# Fitting an antibody to an acidic loop on arsenate reductase

A glutamate on a surface loop of bacterial arsenate reductase, the enzyme that converts arsenate to arsenite, sits between the two variable domains of a designed antibody fragment. Here we follow what happens as the antibody residues around it change. Every structure and every effect on binding is a computer prediction, not a measurement.

The target sequence: MAIEFWHNPRCSKSRQALALLQDAGAAVTVVEYLKTPPTQKRLKEVIALLGVEPREAMRTKDKLYRDLELDEVSHQALIKEMAENPILIERPIAISGEKAVIGRPPETVLALL

The starting antibody: VH: QVQLVQSGAEVKKPGASVKVSCKAFGYIDTSRALHWVRQAPGQGLEWVGWIIFDDGSTNYAQKFQGRVTMTRDTSISTAYMELSRLRSDDTAVYYCARRLRGVSGFSIWGQGTMVTVSS VL: DIQMTQSPSSVSASVGDRVTIACRASESISNRLNWYQQRPGKAPQLLIYAADKLHSGVPSRFSGSGSGTDFTLTINSLQPEDFATYYCQQKYNFPRTFGGGTKLEIK

This is the structural model for those sequences.
Amino acid sequence: MAIEFWHNPRCSKSRQALALLQDAGAAVTVVEYLKTPPTQKRLKEVIALLGVEPREAMRTKDKLYRDLELDEVSHQALIKEMAENPILIERPIAISGEKAVIGRPPETVLALL
Amino acid sequence: QVQLVQSGAEVKKPGASVKVSCKAFGYIDTSRALHWVRQAPGQGLEWVGWIIFDDGSTNYAQKFQGRVTMTRDTSISTAYMELSRLRSDDTAVYYCARRLRGVSGFSIWGQGTMVTVSS
Amino acid sequence: DIQMTQSPSSVSASVGDRVTIACRASESISNRLNWYQQRPGKAPQLLIYAADKLHSGVPSRFSGSGSGTDFTLTINSLQPEDFATYYCQQKYNFPRTFGGGTKLEIK
């Protein structure tokens, strides 16, 4: 079963996690989510698979997060902002069937194997 | 044009509970927090917590965790703050407050609700 | 929790004076600092947000400055209606915290 991998090539943790999956012989479908942003529907699905609140799937230290004052907004508003500003999405995210993980640390993605 | 109107003054005995309401008039951004702030007589301002109308999510100051419950009724644009196991040092004016878009401070305040806890 | 320390706790001044009120945060809060005025028996009113931005309808004699940990509110040419208590408040982290207040008395 191919692993859907939300990748940012400029992120070292994203590169490390991808390499770990590839070195283990996993079939990986790479999604550059900054170029092809996920829909709100897809974000809801993936966040549910992660088993976290939407804010836990975000880069809360990012300047844009603070500029948009996202620390006191609803879950639905957070999902909307991630879809509109995919830079806010924490990376990497690996998805296999009904499971998903955030690859921080990178070796966390090996749990999908 | 946005206005917050609170329920009237309350007198309670120690150990009781109080529930204060805050009704919003005019446009509000229901995806952002409505805050509660209290002020004991002659004292400064103390943040109690917030609630979001859209999803009912809350964030309480640790001091009030376990004694405060914030709820809302979206059909009447009203938020509530309930404080239980009241003590004399809970005597204060309780305010609801929120910010307007583009303004990072509390620009809209309710008129305040005096809660007096005495035996 | 981020502690906000105001000084002085009270000040007496005359109409026309320049008054400066200080607020110090226990850790850096960037520019996430608001100032409020509270007249006796009334709810607080926002004066300044984001350290130095004047809220709509606030007279230009009010100004704010600072970033990081040290902030000031300045009132140039004090007016009789400025008799009030002034509070700073950080919006950097939860819980939101306020300074202890500065009571401005007009002589």

Numbering is sequential along each chain. Antibody residues carry the label VH or VL, and unlabelled residues belong to the target.

The glutamate is Glu72. At the start it forms salt bridges with VL Lys91 and VL Arg96, hydrogen-bonds to VH His35 and rests against VH Trp50. Nearby Asp67, Glu69 and Asp71 add more negative charge. Each design is made from, and compared with, the best one so far, called the baseline.

## 1. VH Arg32→Thr and VH Ala33→Val

Predicted binding is reduced by VH Arg32→Thr and VH Ala33→Val, neighbours in CDR-H1. The arginine hydrogen-bonds to the backbone of Leu68 and Glu69 and lies against Val73, whereas the short threonine finds no lasting contact. Valine still touches Glu72 but lacks alanine's backbone hydrogen bond to it. Either loss could account for the result.

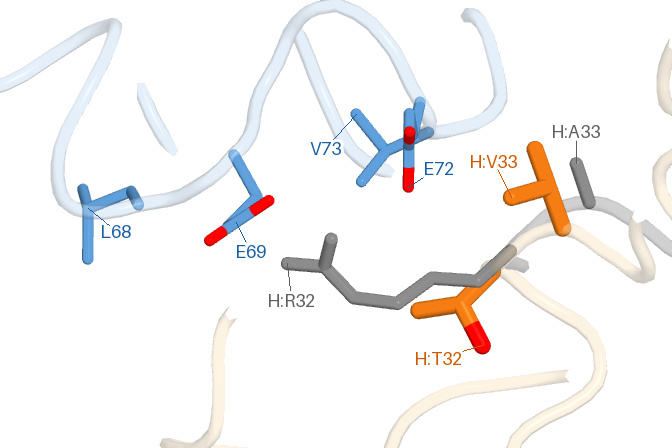
VH Arg32→Thr and VH Ala33→Val near Leu68, Glu69, Glu72 and Val73, with old side chains gray, new ones orange and target residues blue. Only one of the repeated predictions is pictured each time, with dashes for its possible hydrogen bonds; only those that persist from model to model count as bonds in the text.

## 2. VL Arg32→Gln and VL Tyr92→Gln

With VL Arg32→Gln in CDR-L1 and VL Tyr92→Gln in CDR-L3, predicted binding is essentially unchanged. The salt bridge to Asp67 disappears, as does most of the tyrosine's contact with Arg66. VL Gln32 now leans on Arg66, which may compensate. The starting design remains the baseline.

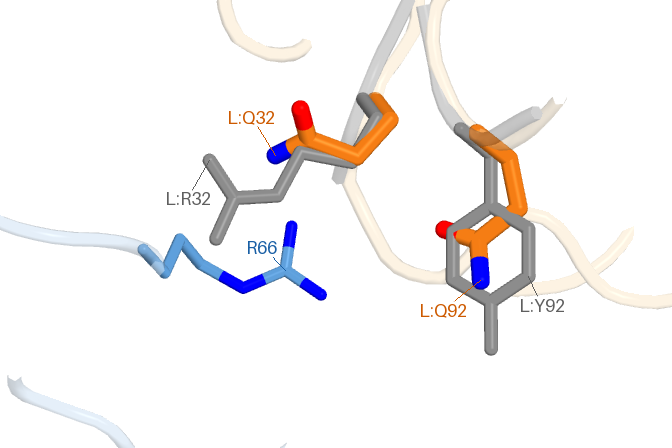
VL Arg32→Gln and VL Tyr92→Gln beside Arg66, with the old binder overlaid on the new pose.

## 3. VH Arg32→Lys and VH Asp55→Phe

VH Arg32→Lys with VH Asp55→Phe gives a poorer predicted binder. Its placement on the target is uncertain, so only the old contacts offer clues. Lysine keeps the charge but lacks arginine's broad hydrogen-bonding head. In CDR-H2, a phenylalanine side chain cannot reproduce the aspartate's hydrogen bond to the His75 backbone.

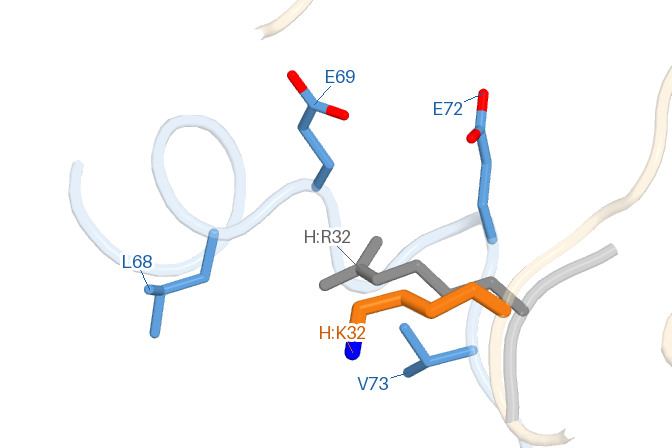
VH Arg32→Lys with Leu68, Glu69, Glu72 and Val73.

## 4. VH Arg32→His and VH Ile52→Gly

The predicted effect of VH Arg32→His plus VH Ile52→Gly is negative. Histidine preserves the packing against Val73 but not the hydrogen bonds to the Leu68 and Glu69 backbone. Glycine removes the CDR-H2 side chain that covers Val73 and Ser74. New hydrogen bonds from VH Asp54 to Ser74 and VH Asp55 to Gln76 apparently cannot make up the difference.

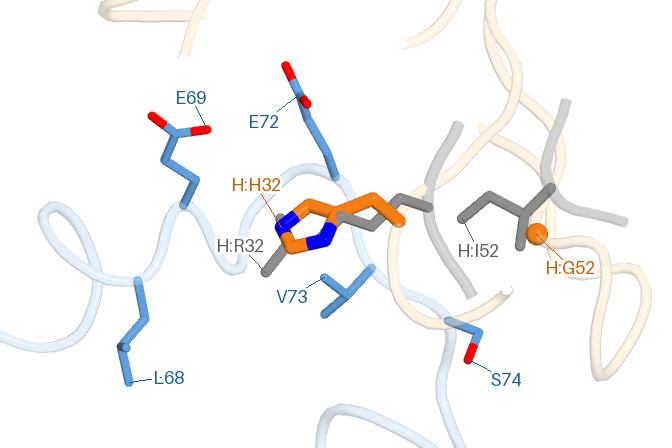
VH Arg32→His and VH Ile52→Gly near Leu68, Glu69, Val73 and Ser74.

## 5. VH Ser31→Arg and VH Asp54→Ile

Combining VH Ser31→Arg with VH Asp54→Ile reduces predicted binding. In the baseline, the serine pairs backbone to backbone with Ser74, which the aspartate only grazes. A bulky cation or a branched hydrophobic group may suit this polar spot poorly, but there is no reliable model of the new complex to check.

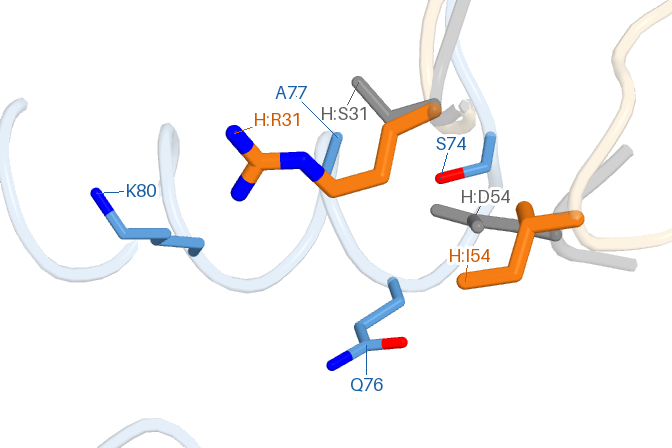
VH Ser31→Arg and VH Asp54→Ile among Ser74, Gln76, Ala77 and Lys80.

## 6. VH Ile52→Trp and VH Arg99→Asn

VH Ile52→Trp and VH Arg99→Asn leave predicted binding about where it was. Tryptophan spreads across Glu72, Val73 and Ser74 and hydrogen-bonds to the Glu72 backbone, while VH Asp55 lets go of Ser74 and His75. In CDR-H3, asparagine gives up the salt bridge to Glu69, but VL Arg32 takes it over and VH Arg101 pairs with Glu81. Gains and losses seem to cancel, and neither mutation is kept.

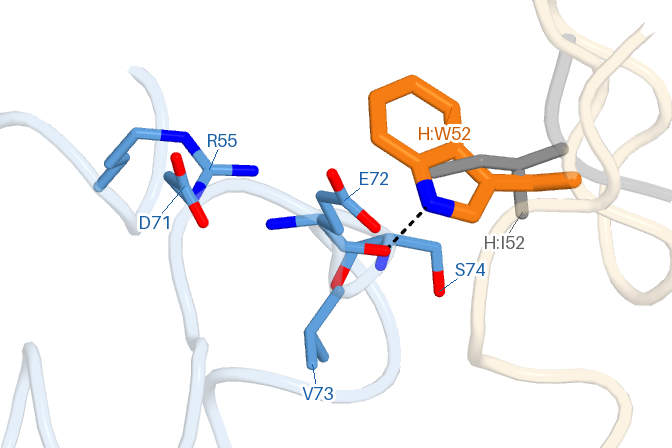
VH Ile52→Trp with Arg55 and the stretch from Asp71 to Ser74.

## 7. VH Ser31→Gln and VH Asp54→Glu

VH Ser31→Gln with VH Asp54→Glu gives a better predicted binder. Glutamine retains the backbone hydrogen bond to Ser74 and reaches Ala77 in the adjoining helix. Glutamate, a carbon longer than aspartate, turns a glancing contact with Ser74 into packing and a hydrogen bond. VL Arg32 also gains a bond to the Arg66 backbone.

Added reach with retained polarity is a plausible explanation, though the two contributions cannot be separated. Both mutations enter the baseline.

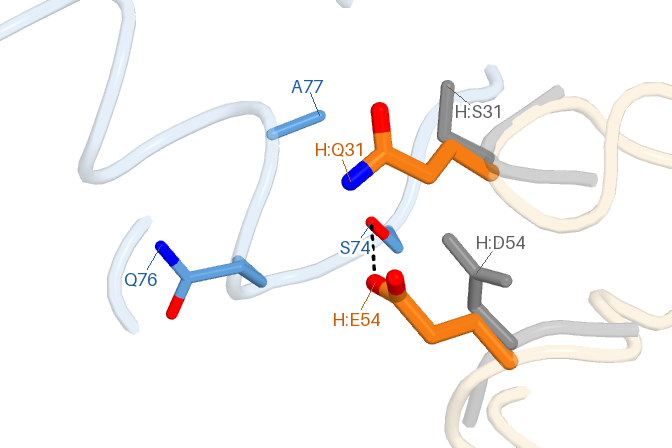
VH Ser31→Gln and VH Asp54→Glu beside Ser74, Gln76 and Ala77.

## 8. VL Lys91→Arg and VL Phe94→Met

The CDR-L3 mutations VL Lys91→Arg and VL Phe94→Met have a roughly neutral predicted effect. Lysine bridges to both Glu69 and Glu72, while arginine here engages only Glu69. Methionine stands in for phenylalanine against Asp71. New links from VH Arg32 to Glu69 and VL Asn93 to Arg66 may offset the lost bridge. The baseline stays as it is.

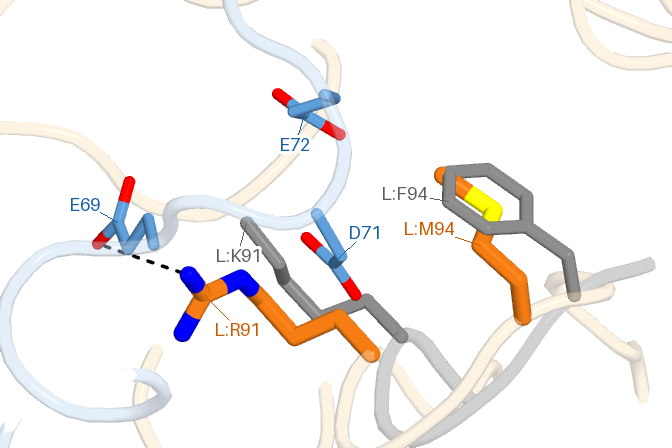
VL Lys91→Arg and VL Phe94→Met with Glu69, Asp71 and Glu72.

## 9. VH Ala33→Arg, VH Ser104→His and VL Asn93→Asp

Predicted binding is sharply reduced by VH Ala33→Arg, VH Ser104→His and VL Asn93→Asp together, and no dependable pose emerges. The original serine and asparagine only skim Glu69 and Arg66, respectively, but the alanine sits directly against Glu72, backbone bonded to backbone. Crowding by arginine there is a reasonable suspect, as is adding an acid near an acidic site.

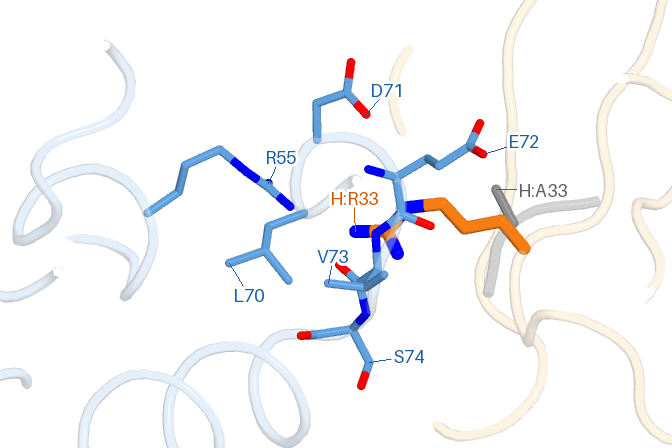
VH Ala33→Arg overlaid on the earlier design's pose, near Arg55 and Leu70 through Ser74.

## 10. VH Gln31→Leu and VH Ile52→His

A design carrying VH Gln31→Leu and VH Ile52→His is a much poorer predicted binder. Leucine removes the polar tip of the residue beside Ala77, and histidine puts a polar ring where isoleucine meets Val73 and Ser74. Either could disturb the fit, but the modelled complex is too uncertain to show how.

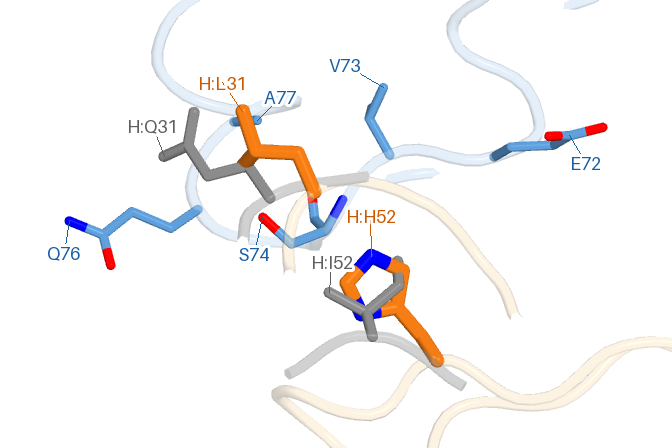
VH Ile52→His and VH Gln31→Leu near Val73, Ser74 and Ala77.

## 11. VH Asp55→His and VH Ser104→Arg

For VH Asp55→His with VH Ser104→Arg, the predicted effect is strongly negative. Histidine merely brushes Ser74 and Gln76, losing the aspartate's packing on Ser74 and its bond to the His75 backbone. The CDR-H3 arginine gains contact with Glu69, while VL Arg32 loses its bond to the Arg66 backbone. These changes point toward the histidine as the costlier mutation without proving it.

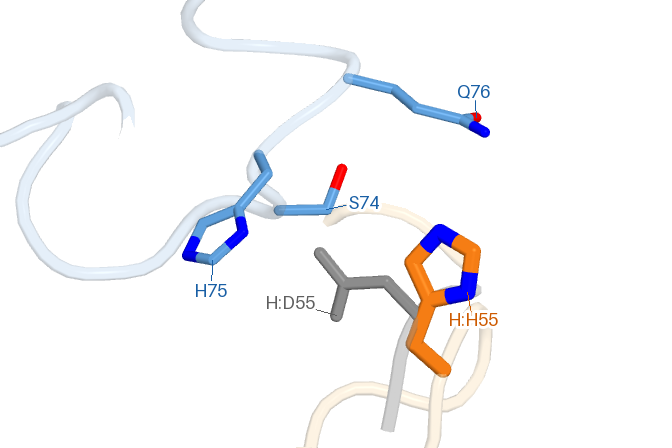
VH Asp55→His beside Ser74, His75 and Gln76.

## 12. VH Ser57→Leu, VH Ser104→Arg and VL Tyr92→Trp

Predicted binding is improved by VH Ser57→Leu, VH Ser104→Arg and VL Tyr92→Trp. Both serines hardly reach the target, and their replacements close the gaps. Leucine settles against His75. Arginine lies along Asp67 and Glu69, hydrogen-bonding to the backbone of the first and forming a salt bridge with the second. Tryptophan preserves tyrosine's contacts with Arg66.

All three join the baseline. The same arginine appears in design 11, a reminder that a combined outcome is no verdict on any single mutation.

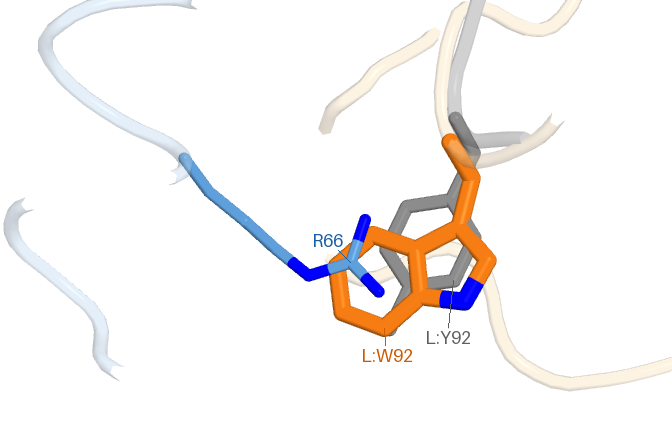
VL Tyr92→Trp next to Arg66.

## 13. VH Arg32→Lys, VH Arg99→Asp and VL Lys91→Arg

Introducing VH Arg32→Lys, VH Arg99→Asp and VL Lys91→Arg greatly reduces predicted binding. VH Lys32 misses the backbone of Leu68 and Glu69. VH Asp99 loses the salt bridge to Glu69 and brings negative charge toward an acidic loop. VL Arg91 pairs with Glu69 but not Glu72, and VL Arg96 loses its bridge to Asp71. The damage probably reflects this broad loosening of the polar network.

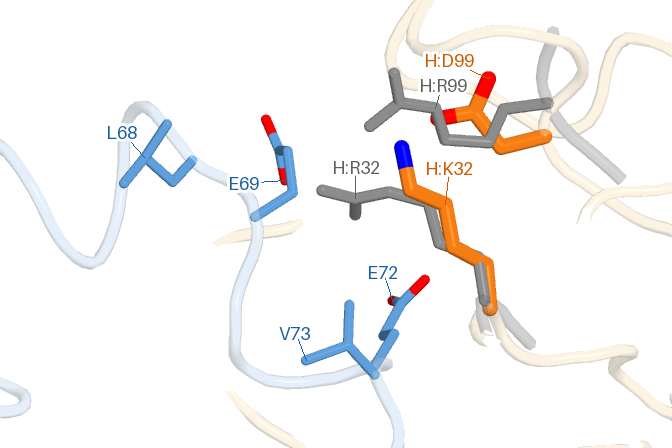
VH Arg32→Lys and VH Arg99→Asp with Leu68, Glu69, Glu72 and Val73.

## 14. VH Arg32→Gln, VH Glu54→Gln and VL Arg96→Asn

VH Arg32→Gln, VH Glu54→Gln and VL Arg96→Asn make a poorer predicted binder. VH Gln54 holds Ser74 and adds Gln76, so contact there does not require a charge. The missing arginines look more costly: the backbone bonds to Leu68 and Glu69 go, as do the salt bridges from VL Arg96 to Asp71 and Glu72. VL Lys91 also loses its bridge to Glu69.

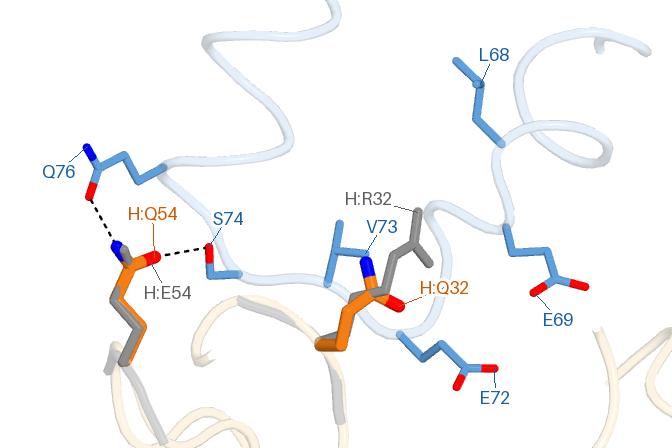
VH Glu54→Gln and VH Arg32→Gln near Leu68, Glu69, Ser74 and Gln76.

## 15. VH Glu54→Asp and VH Leu57→Tyr

With VH Glu54→Asp and VH Leu57→Tyr, predicted binding is much reduced. The shorter acid loses its hydrogen bond and packing with Ser74, and neighbouring VH Asp55 slips off that residue too. Tyrosine keeps the His75 contact and adds a hydrogen bond to the target's Glu53. The weakened hold on Ser74 is a likely cause, consistent with design 7, although the larger ring may contribute.

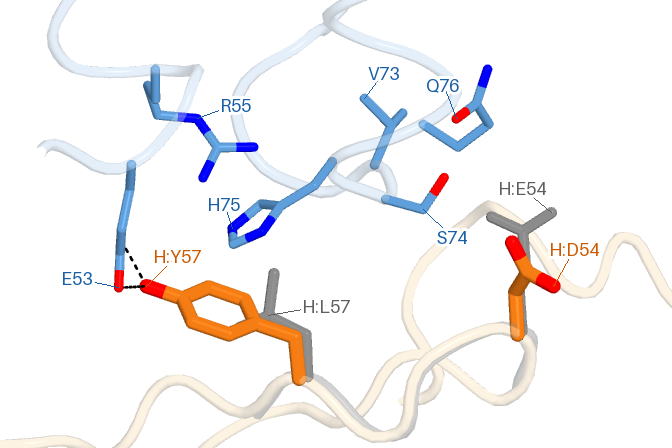
VH Leu57→Tyr and VH Glu54→Asp among Glu53, Ser74, His75 and Gln76.

## 16. VH Gln31→Ser, VH Arg32→Lys and VL Arg32→Val

The predicted effect of VH Gln31→Ser, VH Arg32→Lys and VL Arg32→Val is negative. Serine keeps the backbone pairing with Ser74 but falls short of Ala77. Lysine touches Val73 without arginine's backbone bonds, and valine loses both Arg66 and Asp67. Each mutation removes something, so the cost may be shared.

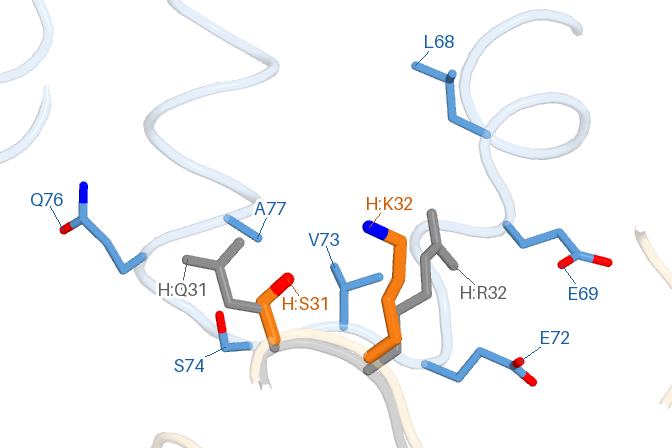
VH Gln31→Ser and VH Arg32→Lys near Leu68, Glu69, Val73, Ser74 and Ala77.

## 17. VL Lys91→Arg and VL Phe94→Met

On the current baseline, VL Lys91→Arg and VL Phe94→Met improve predicted binding. VL Arg91 bridges to both Glu69 and Glu72, and methionine maintains the contact with Asp71. VH Arg32 gains packing and a salt bridge with Glu72, and VL Asn93 hydrogen-bonds to Arg66, though some packing on Arg66 and Asp67 is lost.

Both mutations are kept. This pair is neutral in design 8, so its value appears to depend on the mutations from design 12, perhaps through a fuller hold on Glu72.

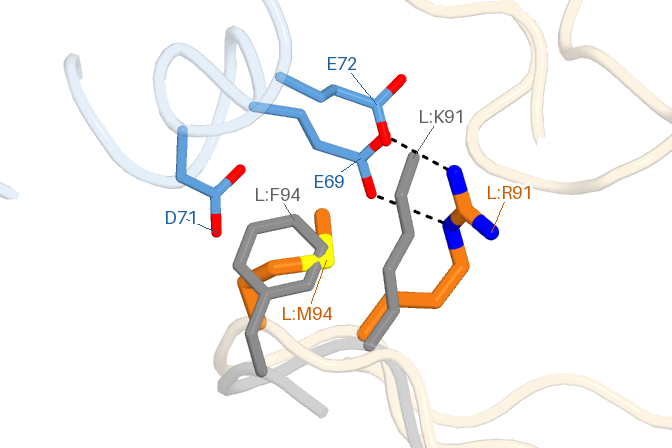
VL Lys91→Arg and VL Phe94→Met beside Glu69, Asp71 and Glu72.

## 18. VL Arg32→Phe and VL Arg91→Glu

VL Arg32→Phe with VL Arg91→Glu yields a far poorer predicted binder. Phenylalanine rests on Arg66 but cannot replace the salt bridge to Asp67. Glutamate forfeits the bridges to Glu69 and Glu72 and sits close to Glu69, where the like charges probably repel. VH Arg32 also loses its hold on Glu72. Neither mutation is kept.

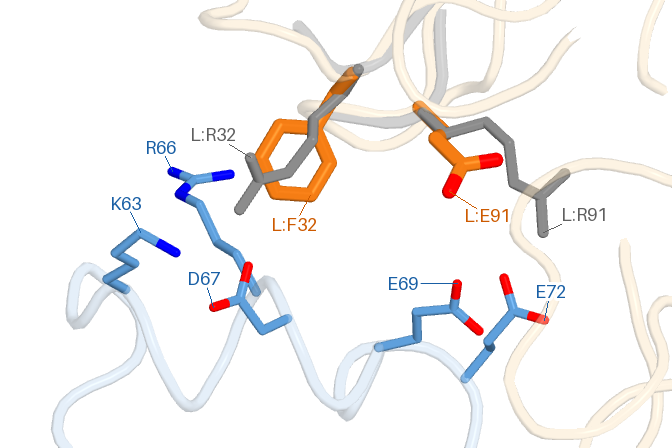
VL Arg32→Phe and VL Arg91→Glu with Lys63, Arg66, Asp67, Glu69 and Glu72.

## The final antibody

Design 17 is the best overall, a far better predicted binder than the start, with a confidently modelled interface. It carries VH Ser31→Gln, VH Asp54→Glu, VH Ser57→Leu, VH Ser104→Arg, VL Lys91→Arg, VL Tyr92→Trp and VL Phe94→Met.

Its sequence: VH: QVQLVQSGAEVKKPGASVKVSCKAFGYIDTQRALHWVRQAPGQGLEWVGWIIFEDGLTNYAQKFQGRVTMTRDTSISTAYMELSRLRSDDTAVYYCARRLRGVRGFSIWGQGTMVTVSS VL: DIQMTQSPSSVSASVGDRVTIACRASESISNRLNWYQQRPGKAPQLLIYAADKLHSGVPSRFSGSGSGTDFTLTINSLQPEDFATYYCQQRWNMPRTFGGGTKLEIK

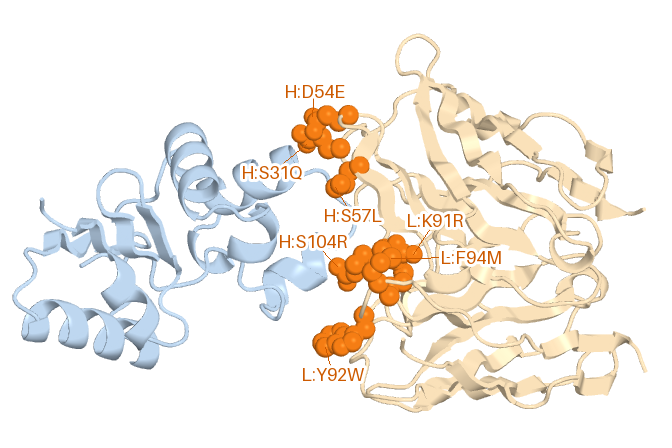
The final complex, with the target pale blue, the antibody pale orange and side chains that differ from the start as orange spheres.

## What this target wants from a binder

The predictions favor long, positive side chains around the acidic patch: VH Arg99 and VH Arg104 at Glu69, VL Arg91 at Glu69 and Glu72, and VL Arg96 at Asp71 and Glu72. They also favor keeping VH Arg32, which grips the target's backbone. Every design replacing it fares worse, even with lysine, though always alongside other mutations. Some salt bridges are negotiable, since VH Arg99 and VL Arg32 can each become an amide when other contacts appear.

Along the loop, the favored residues are a small VH Ala33 for backbone pairing, VH His35 and VH Trp50 against Glu72, and a substantial hydrophobic side chain at VH position 52. Toward Ser74 and Ala77, the preference turns polar, with VH Gln31, VH Glu54 and VH Asp55. At the edges, an aromatic ring at VL position 92 suits Arg66, and methionine or phenylalanine at VL position 94 covers Asp71.

The predictions argue against combinations that put acids opposite Glu69, crowd VH position 33 or loosen the hold on Ser74. They also support retesting a neutral pair of mutations once its surroundings have changed.